Swapping residues in a nanobody against a Lentzea transcriptional activator domain protein

The target is a transcriptional activator domain-containing protein from Lentzea, possibly just one domain of it. The site is a helical surface that mixes aliphatic side chains with several arginines and a glutamate.

Target sequence: MCEAEITEVRARYVHNLLALGELRLVTADPVQAWRLADRALRLEPFEPRGHRLALAAALRARNPQRTAETRARVLDSLRQLGVRPDPATEILLRQSVSS

Starting nanobody: QVQLQESGGGLVQAGGSLRLSCAASGNTLSLGTMGWYRQAPGKERELVASISSGGSTNYADSVKGRFTISRDNAKNTVYLQMNSLKPEDTAVYYCAAASVPLSGSLVRDLIAYMYWGQGTQVTVSS

The two are predicted to dock like this:
Amino acid sequence: MCEAEITEVRARYVHNLLALGELRLVTADPVQAWRLADRALRLEPFEPRGHRLALAAALRARNPQRTAETRARVLDSLRQLGVRPDPATEILLRQSVSS
Amino acid sequence: QVQLQESGGGLVQAGGSLRLSCAASGNTLSLGTMGWYRQAPGKERELVASISSGGSTNYADSVKGRFTISRDNAKNTVYLQMNSLKPEDTAVYYCAAASVPLSGSLVRDLIAYMYWGQGTQVTVSS
Repeated sequence: MCEAEITEVRARYVHNLLALGELRLVTADPVQAWRLADRALRLEPFEPRGHRLALAAALRARNPQRTAETRARVLDSLRQLGVRPDPATEILLRQSVSS
Repeated sequence: QVQLQESGGGLVQAGGSLRLSCAASGNTLSLGTMGWYRQAPGKERELVASISSGGSTNYADSVKGRFTISRDNAKNTVYLQMNSLKPEDTAVYYCAAASVPLSGSLVRDLIAYMYWGQGTQVTVSS
């Protein structure tokens, strides 16, 4: 499998993990949603969709320690890139402080 | 990647009308619920209206009878028709979307909406 094919397979896998995780988030399985986001972020650490899902899942699970750890992970990734969060990520980061 | 872009905001006199548009681009075939939130200065962001892919709608009590949400799946666009505008409708209006259909209390829960636009200002003068 050439490098372009490997990259395409990884992108599809990450997309599938995040799509399933978003479904788990709304069907009352936020722990599994978080695990799917975590797996996706291990493959693509800077993927904004993964950041948003991990934050939302931690908030919905009402797990303060996981929420704080996830917030720190996301902020560290943004700092490494030198970018501001997109609007959706900013909302979730704000919620992660006030919950 | 889904991207949302609002348009149609502006300044309008009380009693007037505006039509907001939200165009979704990217992988939009998976969007289940789209809606409009608004945030006035110093206030929390609140749901104004939502519409599911199946056409089910929800409205805030403060806008019922005055605002209408509609969805054009062919254009991947959601509209908010705002009639009989009041000064208290002044806010930044944000388009939001979830990749799956939302129901019950999740419709009003900000964390269920994974995609957000940058917002468009609506100002209603007396």

All structures and binding outcomes here come from computational prediction, and none has been measured. Numbering runs sequentially along each chain, with no antibody scheme applied.

The starting nanobody engages the site mostly through CDR3, helped by framework residues R45 and W116. Each design is made from the best one so far, the incumbent, and compared with it. Swaps are always in the binder.

The first design is Y115→L, at a CDR3 tyrosine that hydrogen bonds to target R49. Against the incumbent, predicted binding is far worse, and no reliable pose emerges. Leucine has neither the hydroxyl nor the aromatic ring, and either loss could matter beside an arginine.

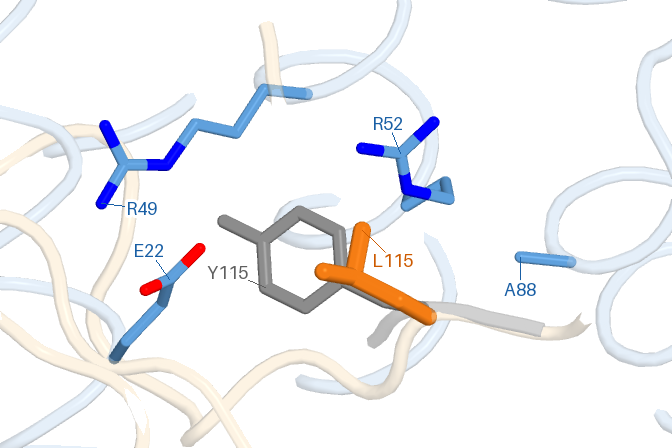
Y115→L is overlaid on the earlier pose, with the old side chain gray, the new one orange, and target E22, R49, R52 and A88 blue. Only one of the repeated predictions is pictured each time, with dashes for its possible hydrogen bonds; the text counts only contacts that most of the models share.

Through L110→S, the binder changes at a CDR3 leucine that only grazes target Q95. Its predicted affinity falls sharply, with no dependable placement on the target. So faint a contact doesn't explain this, though the leucine may help shape the loop.

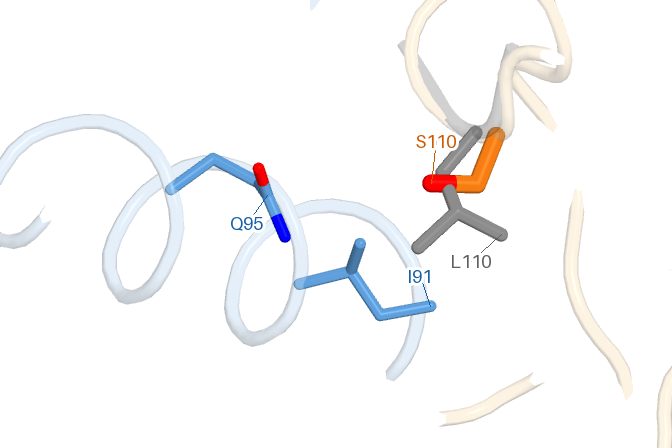
L110→S is overlaid on the earlier pose beside target I91 and Q95.

M114→Q replaces a CDR3 methionine that rests against target R52, L53 and A56 and has a backbone hydrogen bond to R52. This variant is predicted to bind far less strongly than the incumbent. Its pose is uncertain, probably because a polar amide is costly to bury against those nonpolar surfaces.

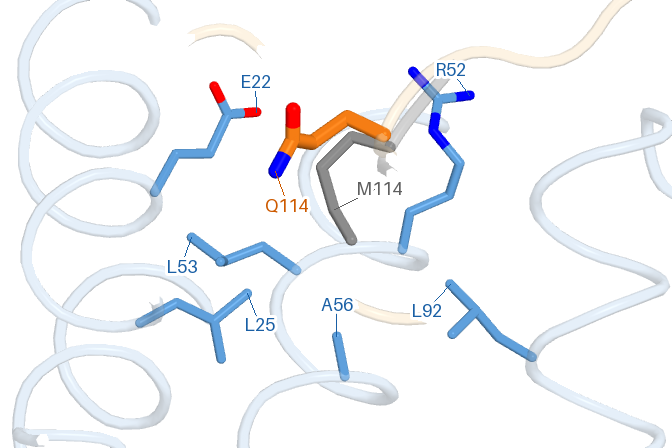
M114→Q is overlaid on the earlier pose near target R52, L53 and A56.

L29→F alters a CDR1 residue with no steady target contact. With this swap, the modelled binder may well bind about as before. Phenylalanine finds no lasting contact either, which likely accounts for the tie, and the incumbent stays.

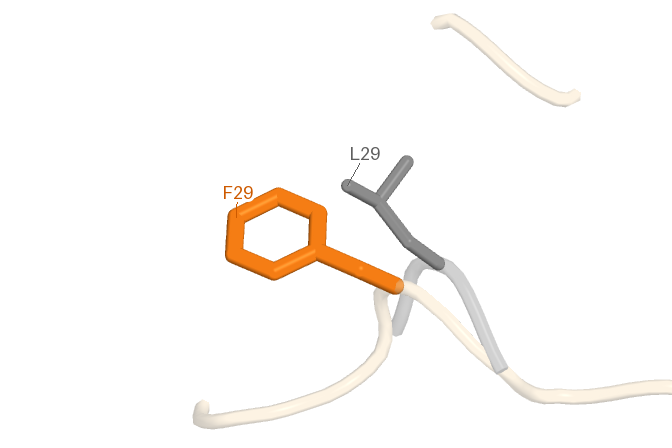
L29→F is shown with no target residue close enough to draw.

Y115→Q returns to the tyrosine that hydrogen bonds to target R49. Under this swap, predicted affinity goes down. Glutamine loses that bond and only brushes target R52 and A88. Taken with the leucine result, this suggests that the position needs tyrosine's combination of ring, reach and polar tip.

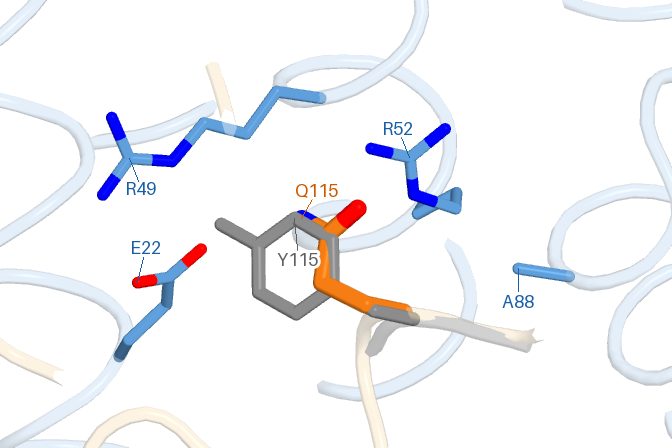
Y115→Q is shown with target E22, R49, R52 and A88.

S99→Q lengthens a CDR3 residue that hydrogen bonds to target E22. Relative to the incumbent, the prediction is far worse, and the complex has no trustworthy pose. Glutamine can also donate hydrogen bonds, so the trouble is plausibly its size.

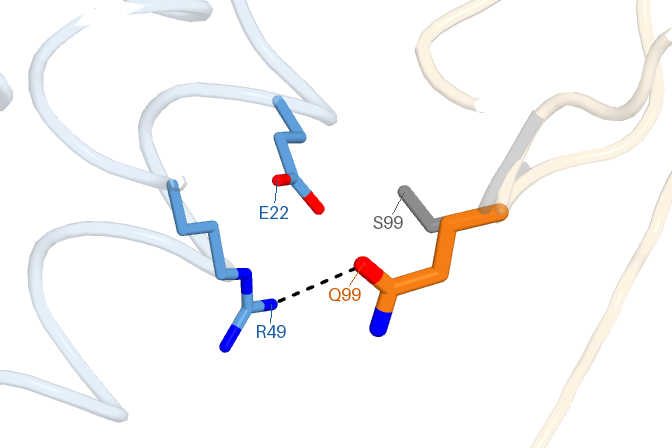
S99→Q is shown with target E22 and R49.

Through S99→R and L102→A together, the binder changes both its partner for target E22 and a CDR3 leucine lying against target V26. Predicted affinity falls steeply, leaving no clear pose. Arginine might crowd or repel target R49, and alanine might leave V26 uncovered, but the effects can't be separated.

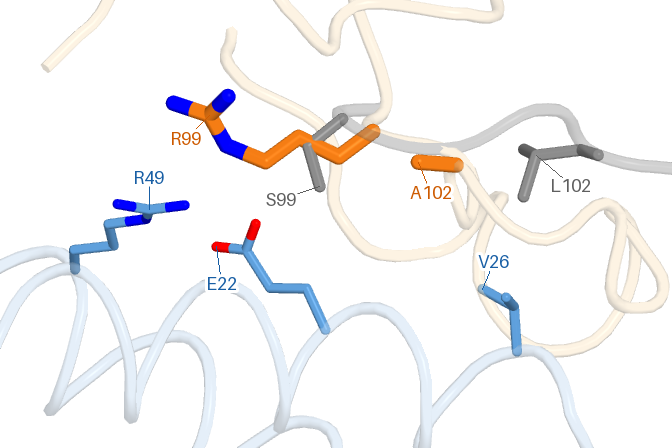
S99→R and L102→A are overlaid on the earlier pose near target E22, V26 and R49.

A112→L enlarges a CDR3 alanine that has no consistent contact with the target. The variant is predicted to bind more strongly than the incumbent. Leucine reaches target L25, and that added hydrophobic contact apparently outweighs binder L106 easing off target V26. The swap is carried forward.

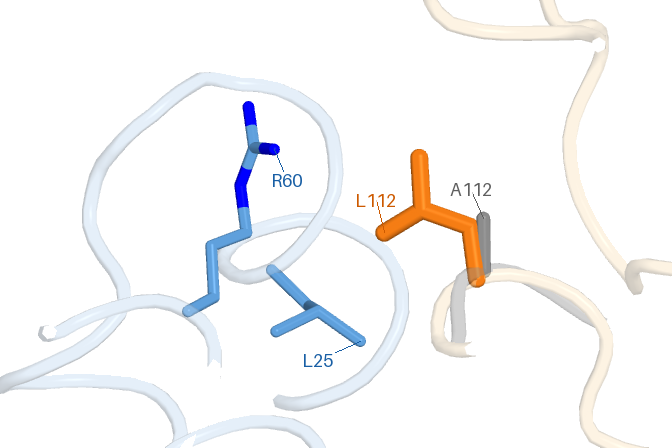
A112→L is shown with target L25 and R60.

V100→D and L102→W change two CDR3 residues that sit against target V26, with V100 also touching target L23. With both, the binder is expected to bind far less avidly, and it can't be placed with confidence. A carboxylate on this greasy patch is a likely problem, though tryptophan's bulk could also be responsible.

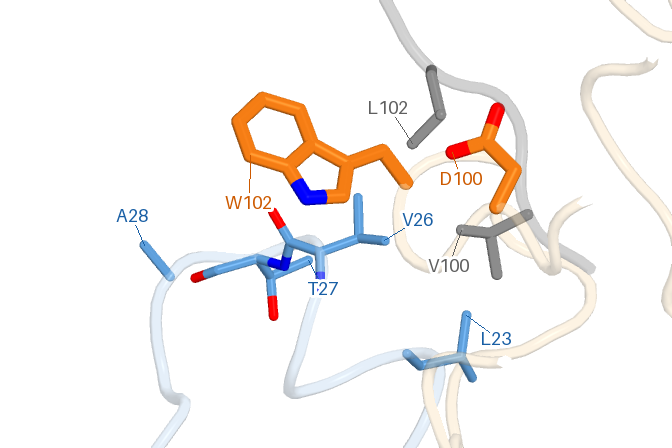
V100→D and L102→W are overlaid on the earlier pose near target L23 and V26.

M114→Y replaces the methionine, which in this incumbent touches target R52 and A56 and keeps its backbone bond to R52. Under this swap, computed affinity goes down a long way. Tyrosine contacts target E22, R52 and L53, but the backbone bond disappears. Binder R45, I111 and W116 also lose their packing against target I91, R60 and P87, respectively, as if the ring were wedging the interface apart.

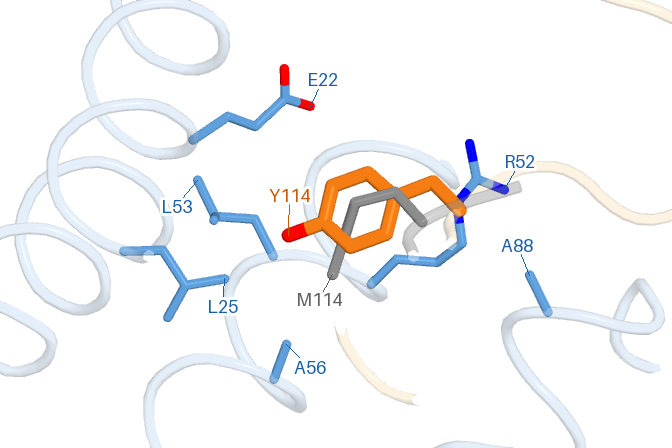
M114→Y is shown with target E22, R52, L53 and A56.

The next design pairs S53→N, at a CDR2 position without steady target contact, with L102→F, at the leucine against target V26. Compared with the incumbent, predicted binding is better. N53 still makes no stable contact, F102 stays on V26, and binder V100 gains contact with target E22. A broader nonpolar face over V26 is a plausible explanation, but neither swap is tested alone. Both are carried forward.

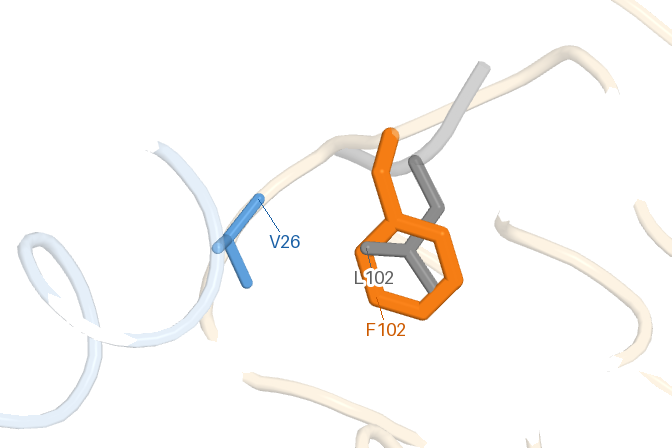
L102→F is shown with target V26.

Through L29→M and I111→F, the binder changes at the noncontacting CDR1 position and at a CDR3 isoleucine nestled among target L59, R60 and L92. Its modelled affinity falls heavily. M29 makes no steady contact, while F111 touches target A56, L59 and Q95, giving up R60 and L92. The ring may fit poorly where the branched chain sits, although M29 can't be ruled out.

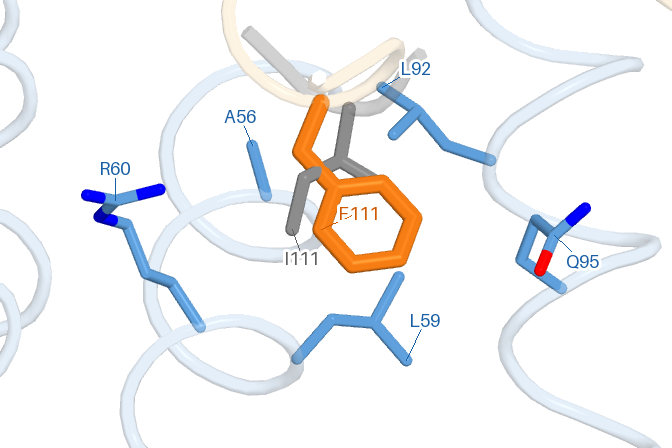
I111→F is shown with target A56, L59, R60, L92 and Q95.

L106→Y changes a CDR3 leucine that now only skims target V26 and R60. This variant is predicted to bind less strongly than the incumbent. Tyrosine lies against R60 and hydrogen bonds to it, but binder V100 loses contact with target E22. Perhaps the loop shifts to accommodate the ring, at a cost the new bond doesn't repay.

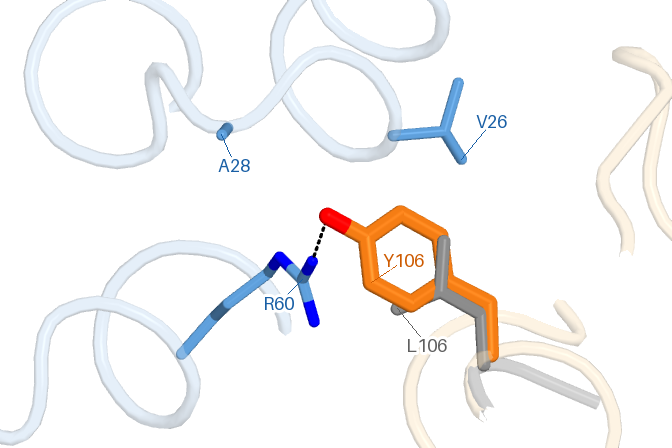
L106→Y is shown with target V26, A28 and R60.

M114→L revisits the methionine, now against target E22 and R52 with its backbone bond intact. With leucine, the prediction is that the binder may well bind more avidly. L114 touches target E22 and L53 and preserves the backbone bond to R52. Binder Y115 regains its hydrogen bond to target R49, which has lapsed along the way, while a salt bridge from binder D109 to target R60 is lost. Leucine likely suits the spot by being less polar than glutamine, smaller than tyrosine and less flexible than methionine. The swap is kept.

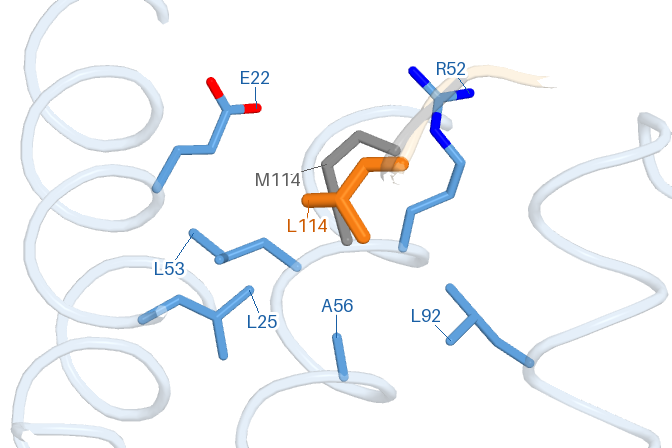
M114→L is shown with target E22, R52, L53 and A56.

L112→Y replaces the leucine that now contacts target L25 and R60. Under this swap, predicted affinity goes down. Tyrosine keeps both contacts and adds a hydrogen bond to R60, while binder L106 settles on target V26 and binder L110 moves from target Q95 to I91. These contacts don't explain the decline.

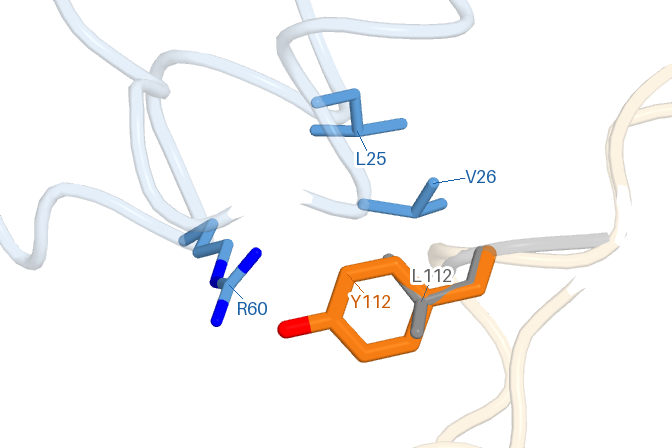
L112→Y is shown with target L25, V26 and R60.

F102→Y adds a hydroxyl to the ring resting on target V26. Set against the incumbent, predicted binding is far worse, with no well-defined pose. The hydroxyl may end up crowded or buried without a partner, a problem that leucine and phenylalanine would both avoid.

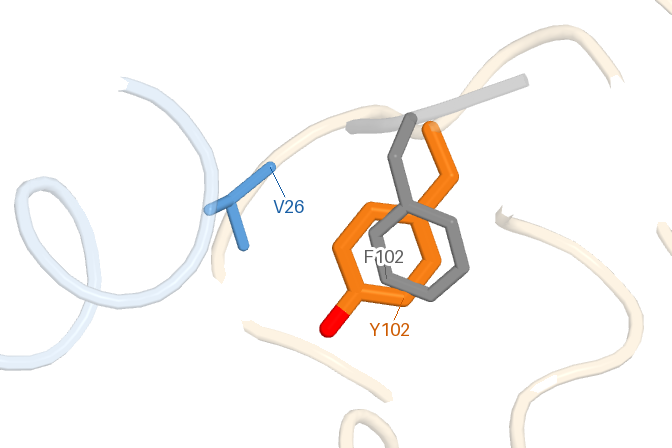
F102→Y is overlaid on the earlier pose beside target V26.

The best design overall carries S53→N, L102→F, A112→L and M114→L. It is predicted to bind far better than the starting nanobody, and its interface is modelled with confidence.

Final sequence: QVQLQESGGGLVQAGGSLRLSCAASGNTLSLGTMGWYRQAPGKERELVASISNGGSTNYADSVKGRFTISRDNAKNTVYLQMNSLKPEDTAVYYCAAASVPFSGSLVRDLILYLYWGQGTQVTVSS

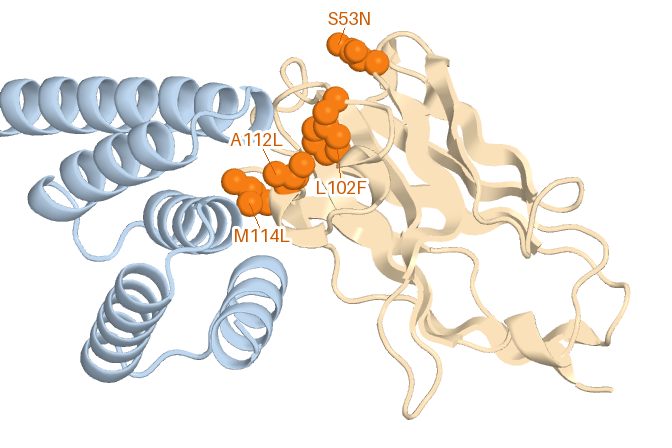
The final complex has the target in pale blue and the binder in pale orange, with side chains that differ from the start as orange spheres.

For this target, the predictions favor a largely hydrophobic CDR3 with closely fitted side chains. That means valine at 100 and a nonpolar residue such as phenylalanine at 102 over target V26, isoleucine at 111 against target L59 and L92, and leucines at 112 and 114 against target L25 and L53. They also favor keeping binder L110, despite its modest contact, and the framework packing of R45 and W116 around target I91.

The favored polar contacts are a small serine at 99 for target E22, a tyrosine at 115 for target R49, and the backbone bond from 114 to target R52. The predictions argue against longer residues at 99, polar or charged groups at the hydrophobic positions, and aromatic rings at 106, 112, 114 and probably 111. At both 106 and 112, a tyrosine gains a hydrogen bond to target R60 and still lowers predicted affinity, so an extra bond is not enough reason to keep a swap.